# A minibinder interface on a Bacteroidales redoxin domain protein

A tryptophan on a loop, directly beside a cysteine, marks the site addressed here on the target, a redoxin domain protein from Bacteroidales. The binder is a helical miniprotein of 68 residues. All structures are predictions, and changes in binding are computed from them rather than measured.

Target sequence: MKEETDNRDTGFIVAVGDPAPDFQIHYQDGNTQSLKSLRGKVVLIQFAASWCKVCQDIMPLMEREFNLRYKSHPDFTLFAVCRGQTPEEVQQFAEKVKVTYPLTLDEDESIFRLYALAKAGVTRNVLIDKDGKIVYLTRLYNEQEFAQLNKTIDSLLQP

Starting binder sequence: NRRERLEARVYQIAHILADGMSSKEQRRFHEAVDELFKTGNAEFRRRVEKGEAAIRAALRDIMRRLNQ

Predicted structure:
Amino acid sequence: MKEETDNRDTGFIVAVGDPAPDFQIHYQDGNTQSLKSLRGKVVLIQFAASWCKVCQDIMPLMEREFNLRYKSHPDFTLFAVCRGQTPEEVQQFAEKVKVTYPLTLDEDESIFRLYALAKAGVTRNVLIDKDGKIVYLTRLYNEQEFAQLNKTIDSLLQP
Amino acid sequence: NRRERLEARVYQIAHILADGMSSKEQRRFHEAVDELFKTGNAEFRRRVEKGEAAIRAALRDIMRRLNQ
């Protein structure tokens, strides 16, 4: 009998197969770009917060198994969206976790609320294909789900 | 490694139990749990070593205290 069930993911308001809601990505340097401008790329979005220890614990995994694994692939991008934090808090978080993918801003939580309920927990990943369609969702850390993320990204990056 | 796995499990359950709280309340709760680990609180560590039910009870006690 399984200890935990995948079917407990009740906080997303998007589903696999949906077009990913568009938004402006706010980089720490002040630059912005729309999510839609990334069509043609496989996009992995990590929703995180500096106070989220599960996020902190999986960030070395995200760096190794996704960011560095695919870093030479022109059609892959990964960024974190830091829910409800000031730019200063996100800067401190980036310095602490030392990952090399961008930690981007969502101070008013408006980006998070496009994907999940306002009272949903923070630790989530969204995988978006080259056409902007959501193809996989994760909640918290689950080893089998993260292995499936790798398999799905590998498949989507095939010519 | 065993201690690290236990702490990871406690944090994962904390995220599960915080579902339905405002993001500000989630933050306060997770910061309280983190502080107990940072300070090496012996009572908390002893409780969470007893298993899943004890972990949930310890975490709910923290939630109750934060709501007072």

In the starting design, binder helix 1 lies against target Cys52, Lys53, Val54, Leu140 and Tyr141. The following binder loop meets the backbone of target Lys119, and helix 2 faces target Trp51, Glu89 and Glu109. Each variant is made from, and compared with, the best design so far, called the working design.

## Helix 2 at the target's tryptophan

The Y11W/R27F variant ranks far lower than the starting design. In helix 1, binder Trp11 rests against target Lys53 as the tyrosine does. In helix 2, binder Phe27 keeps the arginine's packing against target Trp51 but cannot form its salt bridge to target Glu89. New contacts from binder His15 and Asp34 to target Lys53 do not compensate. The missing charge pair is a plausible cause, although the effects of the two edits cannot be separated.

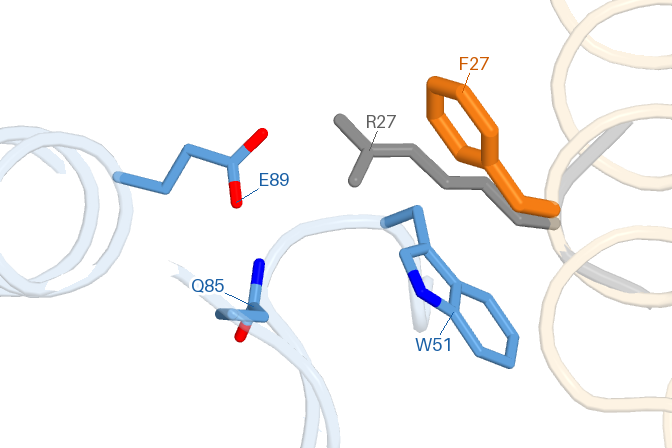
R27F beside target Trp51, Gln85 and Glu89, with the old side chain in gray, the new one in orange and target residues in blue. These views use one predicted model apiece and draw its polar contacts as dashes; the text goes by what most predictions agree on, which may be fewer bonds.

R27E is predicted to weaken binding. Binder Glu27 still lies against target Trp51, but it places a negative charge near target Glu89, where the arginine offers a positive one. Exchanging attraction for repulsion probably contributes to the decline.

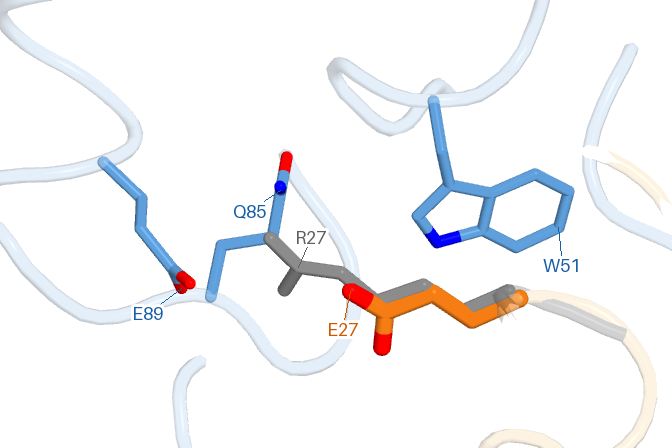
R27E with target Trp51, Gln85 and Glu89.

## Helix 1 and the adjoining loop

With I16M, the ranking is about the same. Isoleucine and methionine at this helix 1 position both pack against target Leu140, which suggests that a branched or a straight hydrophobic chain serves equally well. The edit is not kept.

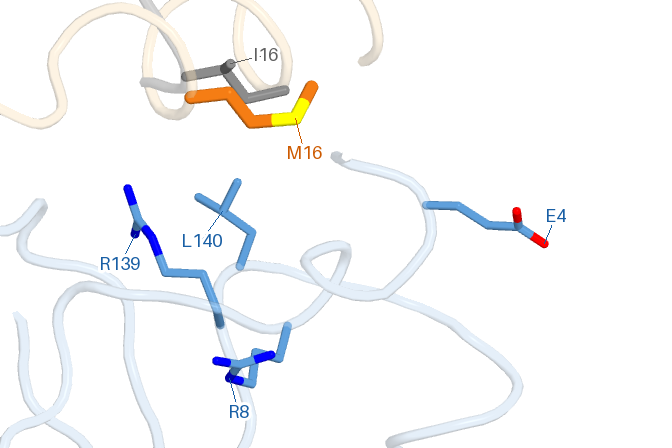
I16M with target Glu4, Arg8, Arg139 and Leu140.

S22T also ranks level with the starting design and is set aside. At this position in the binder loop, serine and threonine each only graze target Lys119, so the added methyl group appears to have little to act on.

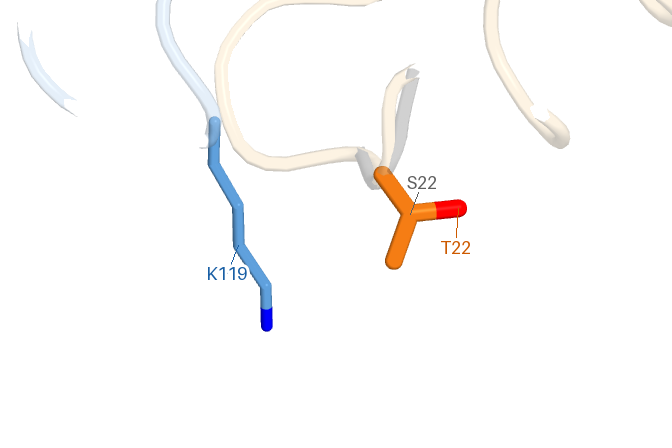
S22T next to target Lys119.

The Q12R/A18G variant is a better predicted binder and becomes the working design. Binder Arg12 retains the glutamine's hydrogen bond to the backbone of target Tyr141 and adds packing against target Leu140. Arginine suits such a spot because it has a long aliphatic stem behind a hydrogen-bond-donating tip. Further along helix 1, binder Ala18 has no persistent target contact, while Gly18 brushes target Lys119. The added packing may explain the gain, but neither edit is tested alone.

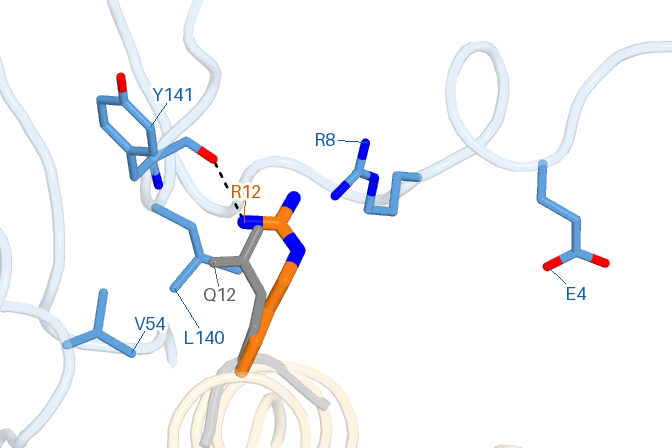
Q12R among target Glu4, Arg8, Val54, Leu140 and Tyr141.

## The polar side chains of helix 2

R27T ranks far worse than the working design. The variant cannot be placed on the target with confidence, so the contacts of binder Thr27 are unknown. A short, neutral, β-branched side chain seems ill suited to replace an arginine that lies along target Trp51 and pairs with target Glu89.

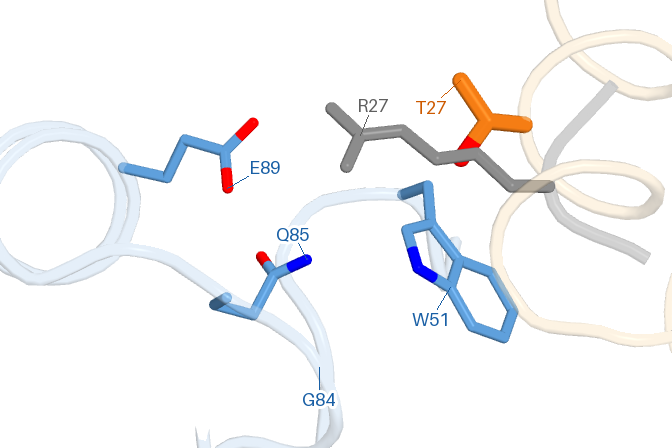
R27T with target Trp51, Gly84, Gln85 and Glu89.

I16V/Q26V is predicted to weaken binding greatly, again without a reliable model of the complex. In the working design, binder Ile16 contacts target Leu140, while binder Gln26 lies against target Trp51 and hydrogen-bonds to the backbone of target Lys119 and Ala120. Valine shortens both side chains and has no amide to make those bonds. Either edit, or both, could be responsible.

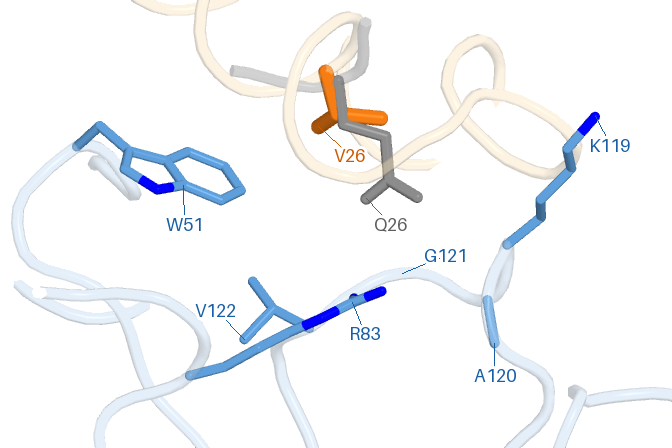
Q26V with target Trp51, Arg83 and the segment from Lys119 to Val122.

S23A gives a poorer predicted binder. The hydroxyl of binder Ser23 hydrogen-bonds to target Glu109, whereas Ala23 makes only glancing contact with target Trp51, Arg83 and Glu109. Because the edit removes just the hydroxyl, the lost bond to the carboxylate is the likely cause.

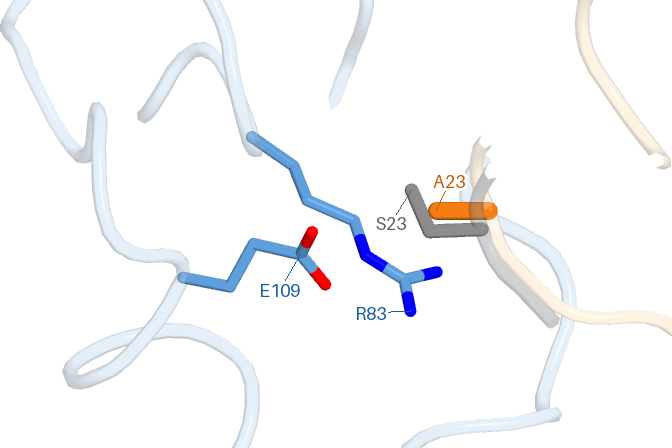
S23A near target Arg83 and Glu109.

## Helix 4 and the loop between the contact helices

A53D leaves the ranking essentially unchanged and is not carried forward. Neither alanine nor aspartate at this position in binder helix 4 keeps any contact with the target, so the new charge presumably has little influence on the interface.

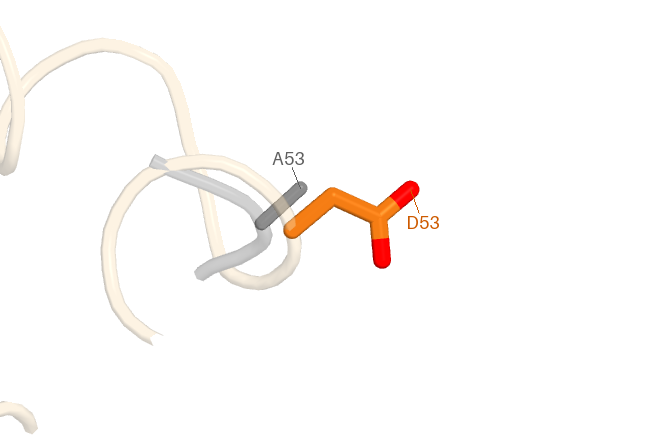
A53D, with no target residue close enough to be drawn.

The D19G/G20M variant ranks far lower. In the working design, binder Asp19 forms a salt bridge with target Arg139 and a hydrogen bond to the backbone of target Gly121, and binder Gly20 bonds backbone to backbone with target Lys119. The variant has no dependable docked arrangement to compare with this. Removing the carboxylate rules out the salt bridge, and replacing glycine may restrict the shapes the loop can adopt, but the share of each edit is unresolved.

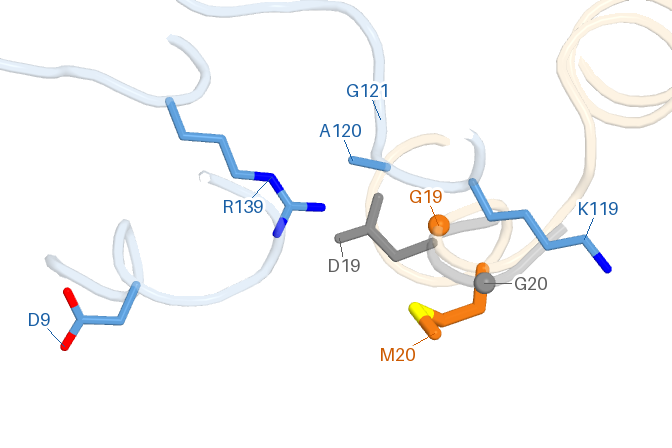
D19G/G20M with target Asp9, Lys119, Ala120, Gly121 and Arg139.

## Both helices around the target's cysteine

Y11L/H30P is a much poorer predicted binder, and its position on the target is uncertain. The edits remove the aromatic rings of binder Tyr11, which rests on target Lys53, and binder His30, which rests on target Trp51. Proline also lacks the backbone NH that a helix uses for hydrogen bonding, so helix 2 may be distorted. This variant cannot distinguish lost packing from a disturbed fold.

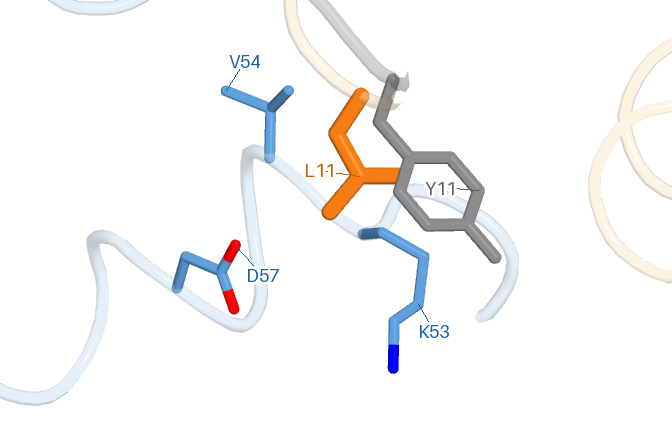
Y11L, with the variant superimposed on the earlier design's pose, beside target Lys53, Val54 and Asp57.

R27A ranks much worse than the working design. Binder Ala27 still touches target Trp51, but the salt bridge to target Glu89 is gone. A methyl group can also cover much less of an indole ring than an arginine can, so both charge and reach probably matter.

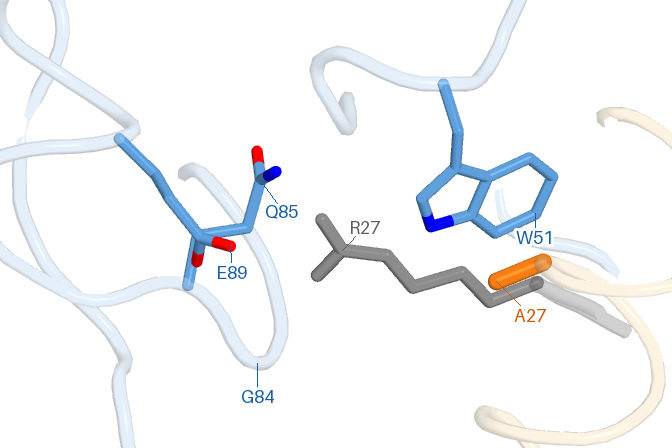
R27A alongside target Trp51, Gly84, Gln85 and Glu89.

For R12N/G18L, binding is predicted to weaken sharply. Binder Asn12 loses the arginine's hydrogen bond to the backbone of target Tyr141 and only skims target Val54 and Leu140, probably because it is shorter than either arginine or glutamine. Binder Leu18 extends the glycine's faint contact with target Lys119 to target Trp51, Gly121 and Arg139, without firm packing. Binder His30 gains contacts along target Trp51, Cys52 and Lys53, which may reflect a shift in how the binder sits. The loss cannot be assigned to one edit.

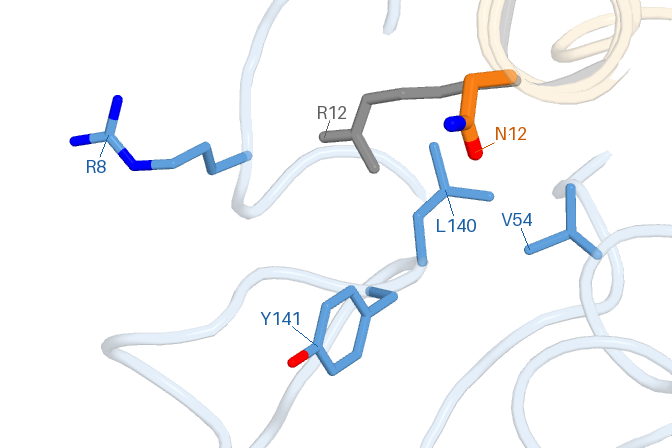
R12N with target Arg8, Val54, Leu140 and Tyr141.

## Helix 1 at target Thr123 and Arg139

H15E ranks higher and is carried into the working design. Binder His15 packs against target Cys52, Val54 and Leu140, and its backbone hydrogen-bonds to target Arg139. Binder Glu15 instead hydrogen-bonds to the backbone of target Val122 and Thr123 and to the Thr123 side chain. It also forms a salt bridge with target Arg139 and lies against target Thr123, Arg139 and Leu140. Backbone NH groups, a hydroxyl and a nearby positive charge make a favorable setting for a carboxylate, and this match probably outweighs the histidine contacts given up.

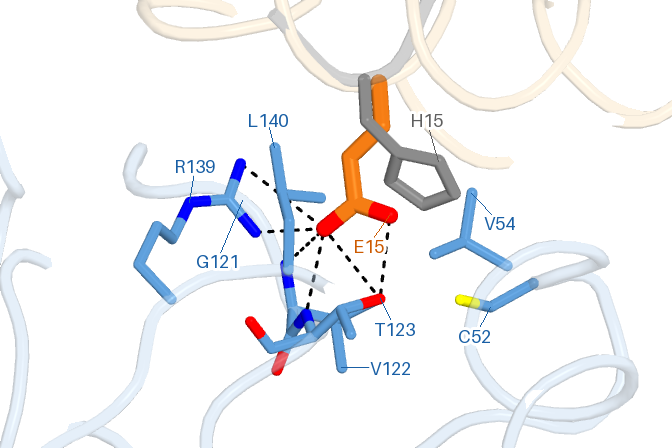
H15E among target Cys52, Val54, Gly121, Val122, Thr123, Arg139 and Leu140.

## Helix 2 opposite target Glu89 and Lys53

R27L ranks lower than the new working design. Binder Leu27 preserves packing against target Trp51 but cannot pair with target Glu89, and binder Gln26 loses its hydrogen bond to the backbone of target Lys119. As with the other replacements modelled here, contact with the tryptophan does not appear to be enough to match arginine.

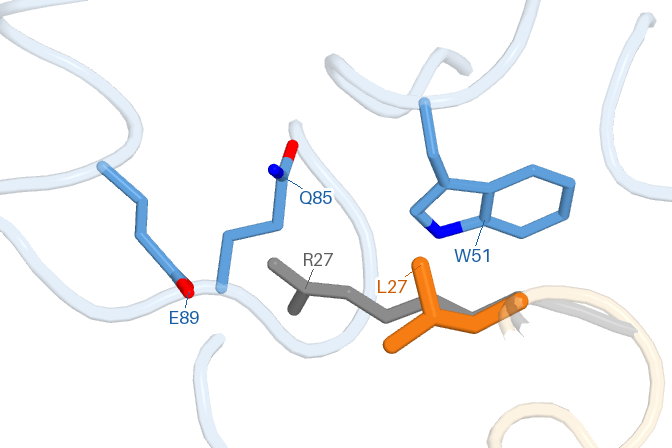
R27L with target Trp51, Gln85 and Glu89.

D34Y is predicted to bind about as well as the working design and is not adopted. Binder Asp34 forms a salt bridge with target Lys53, whereas Tyr34 has no lasting target contact. The contacts do not explain why losing this charge pair makes so little difference.

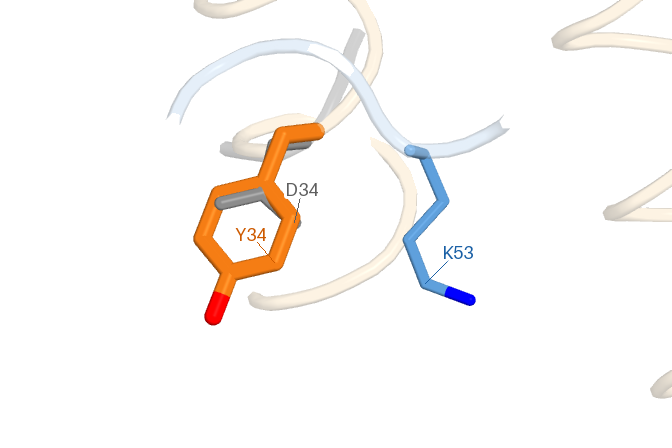
D34Y near target Lys53.

## The whole interface

The best design carries Q12R/H15E/A18G. It ranks far higher than the starting design, and its interface is predicted with confidence.

Final binder sequence: NRRERLEARVYRIAEILGDGMSSKEQRRFHEAVDELFKTGNAEFRRRVEKGEAAIRAALRDIMRRLNQ

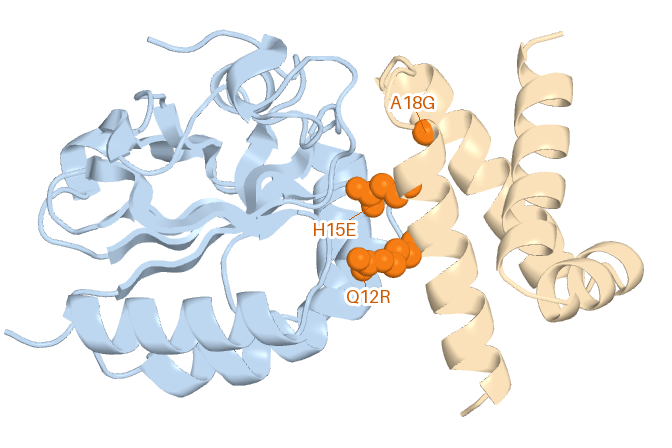
The final complex, with the target in pale blue, the binder in pale orange and the side chains that differ from the start as orange spheres.

On helix 1, the predictions favor glutamate at binder position 15, where it can accept hydrogen bonds from target Val122 and Thr123 and pair with target Arg139. Binder position 12 appears to need a long hydrogen-bond donor that reaches the backbone of target Tyr141; arginine, together with binder Gly18, is the best combination tried. Isoleucine or methionine at binder position 16 supplies hydrophobic contact with target Leu140. In the loop, binder Asp19 and Gly20 are best retained together, engaging target Arg139 and the backbone of target Lys119 and Gly121.

On helix 2, the predictions favor arginine at binder position 27, spanning target Trp51 and Glu89, and a hydroxyl at binder position 23 for target Glu109. Binder Gln26 and His30 complete the packing around the target's tryptophan, and binder Tyr11 on helix 1 covers target Lys53, although support for these residues comes only from paired edits. Binder positions 22, 34 and 53 tolerate the substitutions tried, without gain. The predictions argue against neutral or acidic replacements for binder Arg27, against trimming the polar side chains that reach the target's backbone or its Glu109, and, less directly, against proline within helix 2.